# A nanobody against bacterial cytidine deaminase

The site on this bacterial cytidine deaminase poses a problem of mixed chemistry. Nonpolar side chains lie among charged and polar ones, across strands, loops and helices. A binder has to cover the greasy parts without stripping water from polar groups that it cannot pair. Every structure here is computed, and each shift in binding is a prediction, not a measurement.

Target sequence: MLEAARAALENAYSPYSSIRVAAAVLTGSGQIYAGCNIENSSYSLTICAERSCLFHALVHGEREFKAMAIITDSEQVTSPCGACRQVLAEFAPQMPIIFANPQGERLFSVDQLLPAQFTLQK

Starting nanobody: QVQLQESGGGLVQAGGSLRLSCAGSGRTSGISIMAWFRQAPGKEREFVSSIFISDDVTVYRDSVKGRFTIARDNAANAVYLQMNSLKPEDTAVYYCAAAVKYEPENYWGQGTQVTVSS

Structure prediction before any mutation:
Amino acid sequence: MLEAARAALENAYSPYSSIRVAAAVLTGSGQIYAGCNIENSSYSLTICAERSCLFHALVHGEREFKAMAIITDSEQVTSPCGACRQVLAEFAPQMPIIFANPQGERLFSVDQLLPAQFTLQK
Amino acid sequence: QVQLQESGGGLVQAGGSLRLSCAGSGRTSGISIMAWFRQAPGKEREFVSSIFISDDVTVYRDSVKGRFTIARDNAANAVYLQMNSLKPEDTAVYYCAAAVKYEPENYWGQGTQVTVSS
Repeated sequence: MLEAARAALENAYSPYSSIRVAAAVLTGSGQIYAGCNIENSSYSLTICAERSCLFHALVHGEREFKAMAIITDSEQVTSPCGACRQVLAEFAPQMPIIFANPQGERLFSVDQLLPAQFTLQK
Repeated sequence: QVQLQESGGGLVQAGGSLRLSCAGSGRTSGISIMAWFRQAPGKEREFVSSIFISDDVTVYRDSVKGRFTIARDNAANAVYLQMNSLKPEDTAVYYCAAAVKYEPENYWGQGTQVTVSS
């Protein structure tokens, strides 16, 4: 999982921030899917590594997620952004996240990062 | 409100084994993940292994997969790390950690030293 995220880091597209982020998710079927940040000159269209990773797995029909590794080359990035927290919580609210930056590795759970998640009661 | 205490560290020759234990006490009902981290002298703290409390799903750092096994005792709120085929690069202080639902900060033990001699 960490190795897959590290490999995907090479493919990050970050000409505007120079910050590379990659992620890899281990699914319930035992598969690993990776993603990386893909920046856009219209910044609101940027796709973060966590979302590209999760969407990669979802397109292959995966719906159970066991863990995610996130790797960045930036010391200033210490946790997932708020938009990514909400997207991850939609599908895997209790999933462990291993977050690595140049200062070290950290552990989060998705529900630790996003208390009182927005939901629509069905 | 959660206290964590590690034990089981020590000196061992390369190729040897150790078993670390972490006992949790206090308000443990909200713990969602128990984990092991390690920090070697002059290096950053790094993830080693974790176990998900609800279903015992385990995750391992790639460099320890197949050599280390994390497991827990549901009745004791304890977790242990079986370390086999130890290498000198496994030398570190090993920390137990707990993530608690909806709390932004993790809880940490004081650490236990593991030294692997060549």

Numbering runs sequentially along each chain, not by an antibody scheme. At the start, the binder's framework lies along the target strand around Glu105, CDR2 reaches the target's Lys66, Gln94 and Pro96, and CDR3 meets its Asp111 and Gln112. Substitutions are always in the binder, and each trial is compared with the incumbent, the best design so far.

## CDR1 and CDR3 near the target's Ser109 and Gln112

Trial 1, S32V, scores below the incumbent. Ser32 in CDR1 only grazes the target's Ser109, and with valine the model cannot place the binder confidently. A branched hydrocarbon may be a poor substitute for a hydroxyl in these polar surroundings.

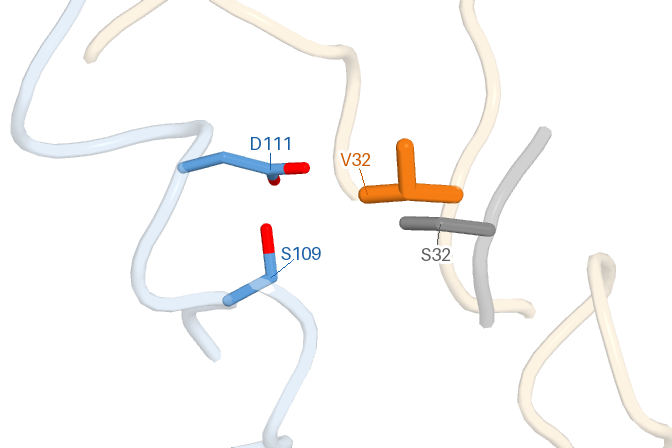
S32V beside the target's Ser109 and Asp111, with the old side chain in gray, the new one in orange and target residues in blue. Dashes in these pictures mark polar contacts in a single prediction; the discussion ignores those that don't recur across predictions.

In trial 2, E103R is predicted to destabilize the complex. Glu103 in CDR3 makes a backbone hydrogen bond to the target's Gln112, while the arginine variant has no reliable pose. Arginine has the same backbone groups, so the charge reversal may act indirectly, perhaps through the loop's shape.

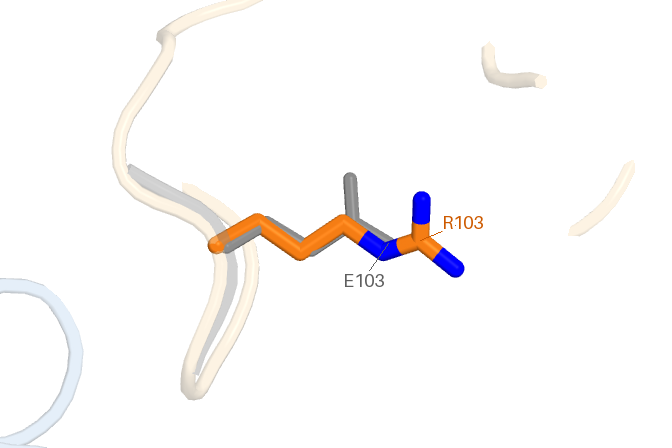
E103R, with no target residue close enough to be drawn.

## CDR2 and the surface around the target's Ala67

Trial 3, D55N, scores level with the incumbent. Neither aspartate nor asparagine at this CDR2 position keeps steady contact with the target, which may be why removing the charge matters little. Elsewhere, the binder's Val59 settles against the target's Ala67. The substitution is not kept.

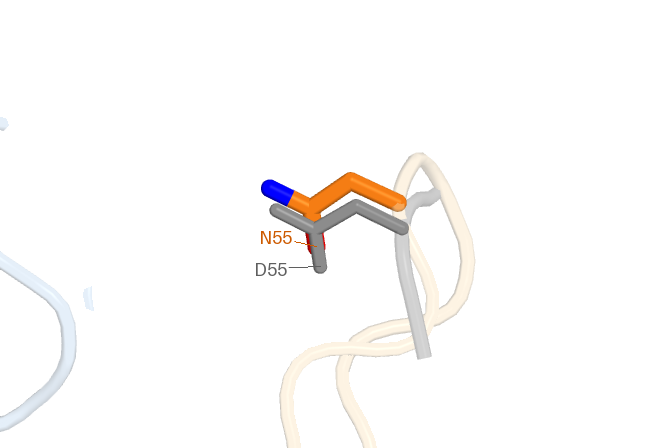
D55N, with no target residue near enough to show.

With V59S in trial 4, the design is less likely to bind, by the model. Val59 in CDR2 lightly brushes the target's Met1, Ala67 and Ile98, and serine leaves the pose uncertain. Those neighbors are all nonpolar, so even a loosely fitted valine probably offers cover that a small hydroxyl side chain cannot.

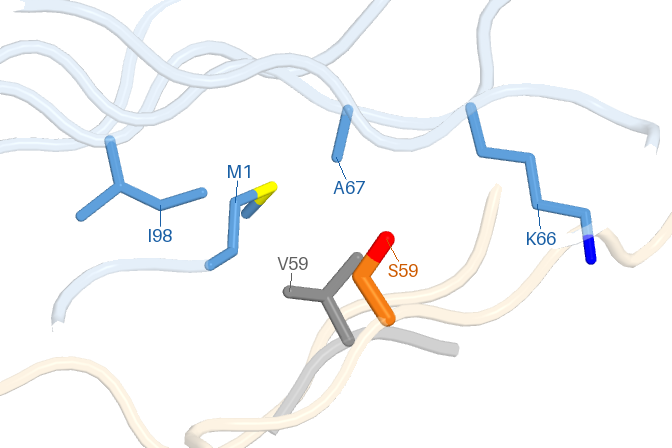
V59S among the target's Met1, Lys66, Ala67 and Ile98.

## The loops around the target's Asp111

Trial 5 combines V100T+E103L in CDR3 and scores below the incumbent. The binder's Val100 sits at the fringe of the target's Gln112, to which Glu103 bonds through its backbone. No dependable pose emerges for the variant. Both replacements of Glu103 accompany a setback, though here the threonine could equally be responsible.

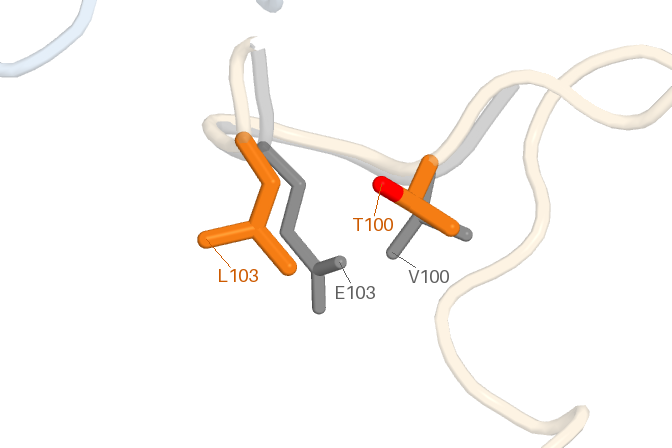
V100T+E103L, with no target residue within drawing range.

S32N, in trial 6, leaves predicted stability about the same. Where serine hardly reaches the target's Ser109, asparagine hydrogen-bonds to both Ser109 and Asp111. Meanwhile, the binder's Asp62 loses its bond to the backbone of the target's Glu3. Set beside valine, this suggests that position 32 tolerates polar groups better, although the new bonds bring no net gain. Ser32 stays.

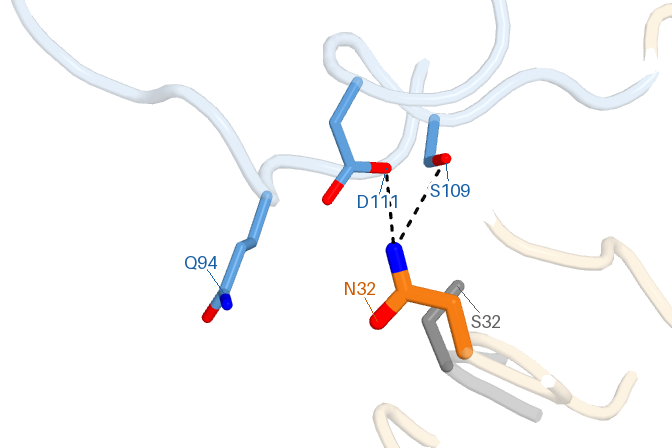
S32N with the target's Gln94, Ser109 and Asp111.

Trial 7, K101Y, is predicted to destabilize the complex. Lys101 in CDR3 rests against the target's Asp111, and with tyrosine the model finds no convincing arrangement. A flexible, positive side chain plausibly suits this acidic neighbor better than a neutral ring, even without a salt bridge.

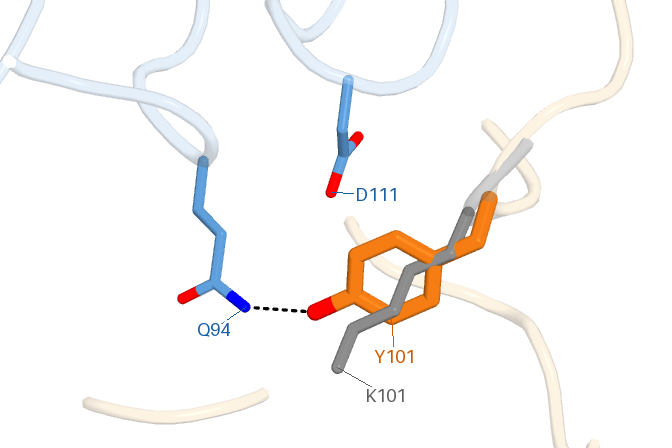
K101Y near the target's Gln94 and Asp111.

Trial 8 pairs D55N+A99V and scores above the incumbent. Asn55 still has no steady partner. In CDR3, however, Ala99 only skims the target's Gln112, whereas valine fits against both Gln112 and Leu107. The binder's Ile33 gives up its contact with Leu107, and Val59 meets the target's Ala67, as in trial 3.

Since D55N alone makes little difference, valine is the likelier source of the gain, perhaps by filling space beside the leucine with a compact nonpolar group. Both substitutions are carried forward.

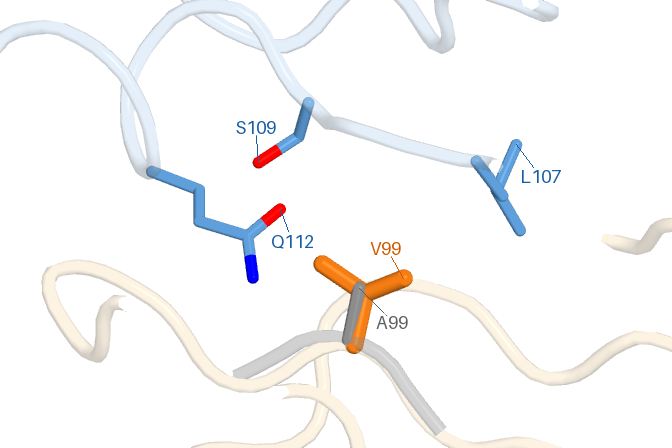
A99V beside the target's Leu107, Ser109 and Gln112.

## CDR2 between the target's Lys66 and Pro96

F52W, in trial 9, is predicted to stabilize the complex. In the incumbent, Phe52 of CDR2 leans on the target's Gln94, while tryptophan spreads across Gln94, Met95 and Pro96. Aromatic rings often sit well against proline, and the wider contact may contribute here. The Trp52 design becomes the incumbent.

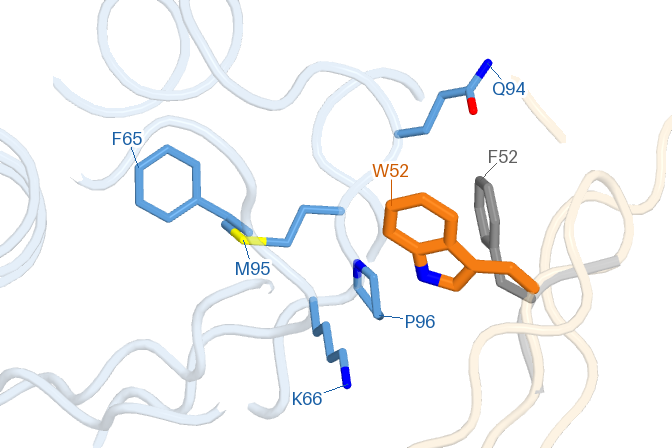
F52W with the target's Phe65, Lys66, Gln94, Met95 and Pro96.

Trial 10, V57T, scores about even with the incumbent. Valine and threonine have similar shapes, and both lie against the target's Lys66, so this CDR2 position seems indifferent to the added hydroxyl. The binder's Trp52 also reaches Lys66, while its Lys101 slips away from the target's Asp111. Val57 is retained.

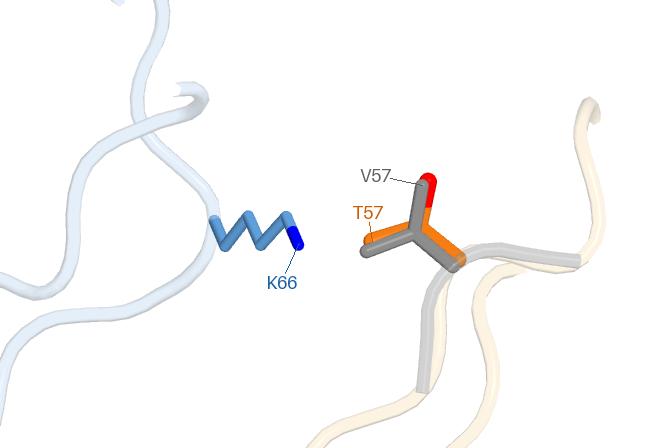
V57T next to the target's Lys66.

## CDR3 beside the target's Leu107

In trial 11, V99H makes the design less likely to bind, by the model. Valine contacts the target's Leu107 and Gln112, whereas histidine keeps Gln112 but trades Leu107 for Ser109.

The neighboring loop contacts rearrange too. The binder's Lys101 shifts from the target's Asp111 to Gln94, and Tyr102 leaves the target's Pro115 while gaining a backbone hydrogen bond to Asp111. The backbone bond to Gln112 passes from the binder's Glu103 to Pro104. The larger, more polar ring apparently fits this space less well than valine.

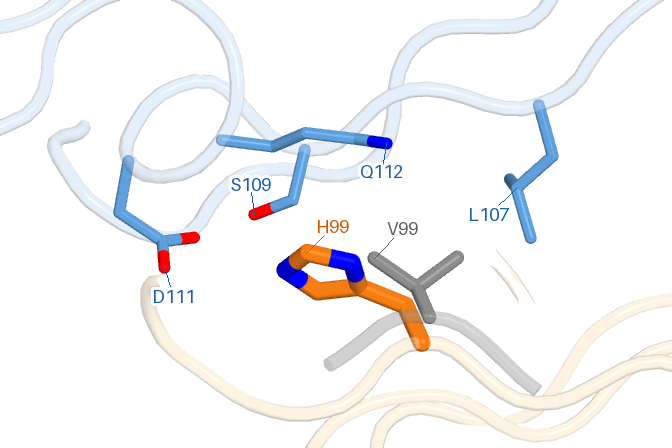
V99H among the target's Leu107, Ser109, Asp111 and Gln112.

## The loops around the target's Gln94 and Gln112

Trial 12, W52T, scores above the incumbent. Threonine gives up tryptophan's broad contact with the target's Gln94, Met95 and Pro96, keeping only a faint touch on Gln94 and Pro96. The binder's Ser54 gains a hydrogen bond to Gln94, and its Asp62 no longer rests on the target's Glu3, easing an encounter between like charges.

Both a larger and a smaller residue thus outscore phenylalanine, so contact area alone cannot explain position 52, and the cause remains unclear. Thr52 is carried forward.

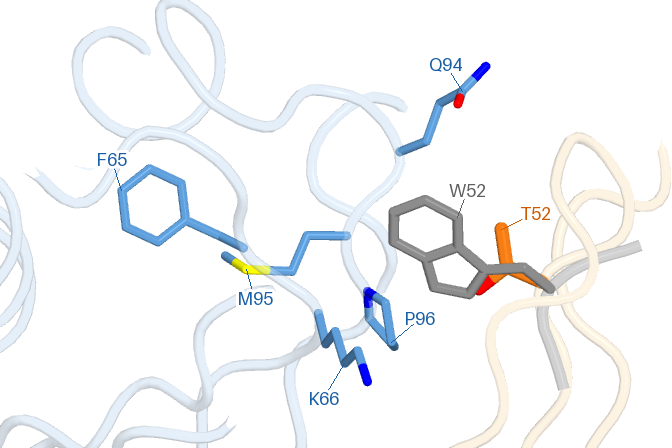
W52T with the target's Phe65, Lys66, Gln94, Met95 and Pro96.

S32Q+S54P, in trial 13, leaves predicted stability essentially unchanged. Glutamine turns Ser32's marginal contact into hydrogen bonds with the target's Ser109 and Asp111, while proline at CDR2 position 54 loses the bond to the target's Gln94. The effects could cancel, or both could be small, as the result for S32N suggests. Neither substitution is kept.

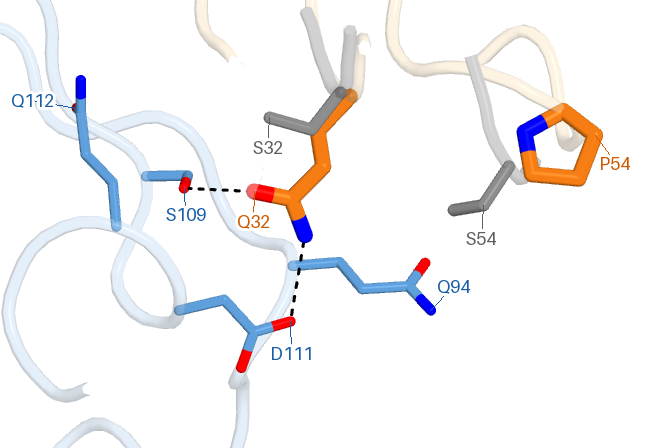
S32Q+S54P with the target's Gln94, Ser109, Asp111 and Gln112.

Trial 14, S54K, scores on a par with the incumbent. Lysine lies against the target's Gln94 instead of hydrogen-bonding to it. Serine's bond therefore looks replaceable, which makes it a doubtful explanation for the gain in trial 12. Ser54 remains.

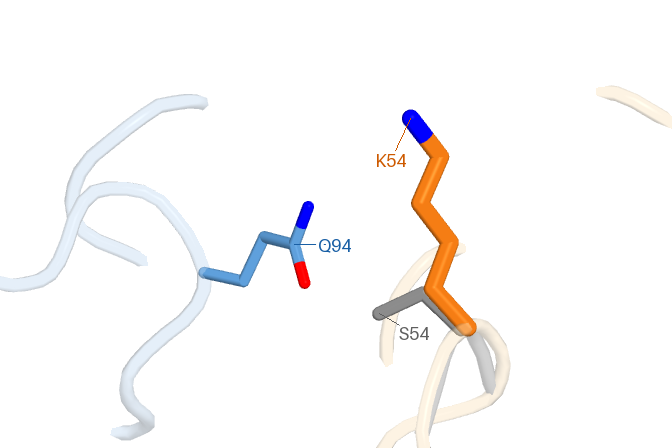
S54K beside the target's Gln94.

Trial 15, V99Q+P104H, scores far below the incumbent. Gln99 touches and hydrogen-bonds to the target's Ser109 and Gln112 but abandons valine's contact with Leu107. His104 makes a backbone bond to Gln112, which proline only brushes, and the binder's Ile33 loses contact with Ser109.

New hydrogen bonds need not repay the cost of displacing water. The lost leucine contact echoes V99H, but removing proline may also loosen CDR3, so the large drop cannot be assigned to either substitution alone.

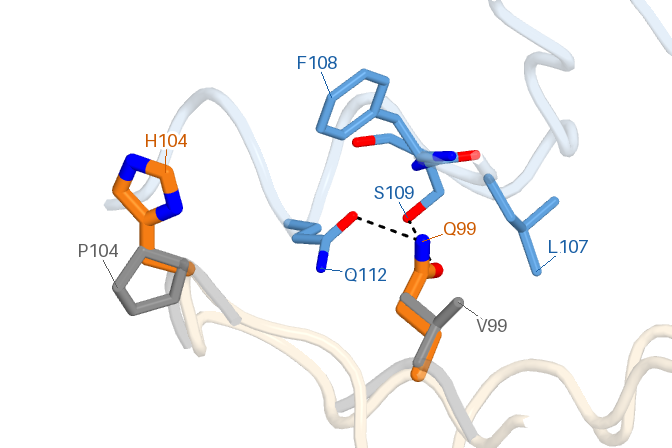
V99Q+P104H with the target's Leu107, Phe108, Ser109 and Gln112.

With S54N+E105V in trial 16, the design is about as likely to bind as the incumbent, by the model. Asn54 preserves the hydrogen bond to the target's Gln94 and adds closer contact. The binder's position 105, in CDR3, stays on the outskirts of the target's Gln112 as either glutamate or valine. With so little altered at the interface, the even result is unsurprising, and the incumbent stands.

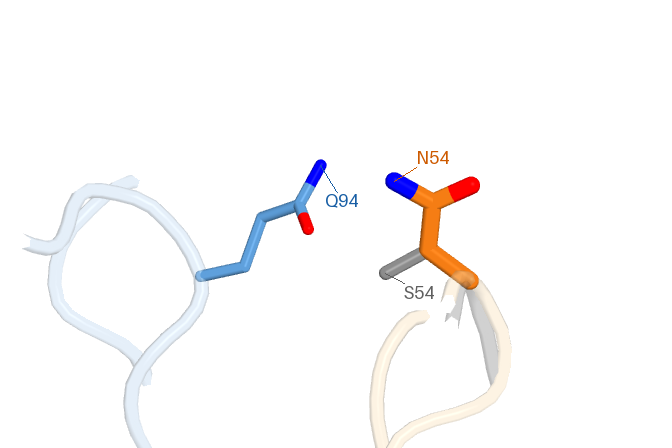
S54N beside the target's Gln94.

Trial 17, S54Y+V57D, makes no appreciable difference to predicted stability. Tyrosine rests on the target's Gln94 in place of serine's hydrogen bond. Aspartate contacts the target's Lys66 as valine does, with no salt bridge despite the opposite charges, and the binder's Asp62 again meets the target's Glu3. This part of CDR2 appears permissive, and the pair is not adopted.

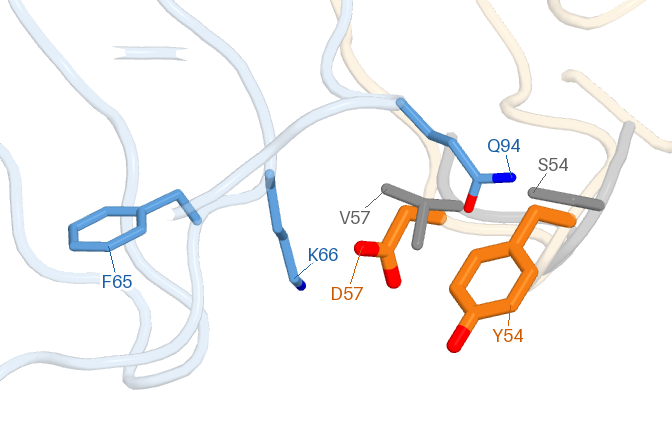
S54Y+V57D with the target's Phe65, Lys66 and Gln94.

## The complex as a whole

The best design comes from trial 12 and differs from the start by F52T+D55N+A99V. It scores far above the starting nanobody, although its predicted interface is only moderately confident.

Final nanobody: QVQLQESGGGLVQAGGSLRLSCAGSGRTSGISIMAWFRQAPGKEREFVSSITISNDVTVYRDSVKGRFTIARDNAANAVYLQMNSLKPEDTAVYYCAAVVKYEPENYWGQGTQVTVSS

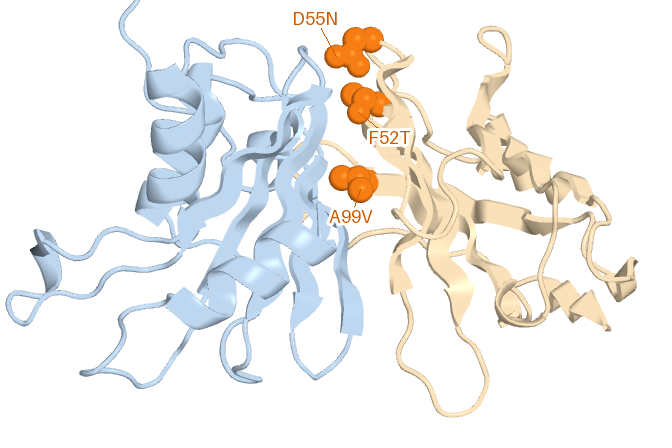
The whole final complex, with the target in pale blue, the binder in pale orange and the side chains that differ from the start as orange spheres.

In the model, the binder's framework carries much of the interface, though no trial varies it. Its Phe37 covers the target's Glu105, Arg106 and Leu107, and its Phe47 covers the target's Ile98. The target's Glu105 forms a salt bridge with the binder's Arg61 and hydrogen-bonds to the backbones of Arg45 and Phe47. Among the loops, the binder's Ile33 meets the target's Pro96 and Ser109, Tyr102 meets Asp111 and Pro115, and Asn106 bonds to Gln112 and the Leu107 backbone.

The predictions favor compact nonpolar side chains at binder position 99, against the target's Leu107, and at 59, against its Ala67. They favor keeping Lys101 beside the target's Asp111, Glu103 in CDR3, and a polar residue at 32. At 52, threonine does best, followed by tryptophan, for reasons the contacts leave open. Positions 54, 55 and 57 accept the alternatives tried.

The predictions disfavor valine at 32, serine at 59, tyrosine at 101, arginine at 103 and larger polar residues at 99. Extra hydrogen bonds to the target's Ser109 bring no computed gain in these designs, and giving up nonpolar contact with Leu107 from position 99 is best avoided.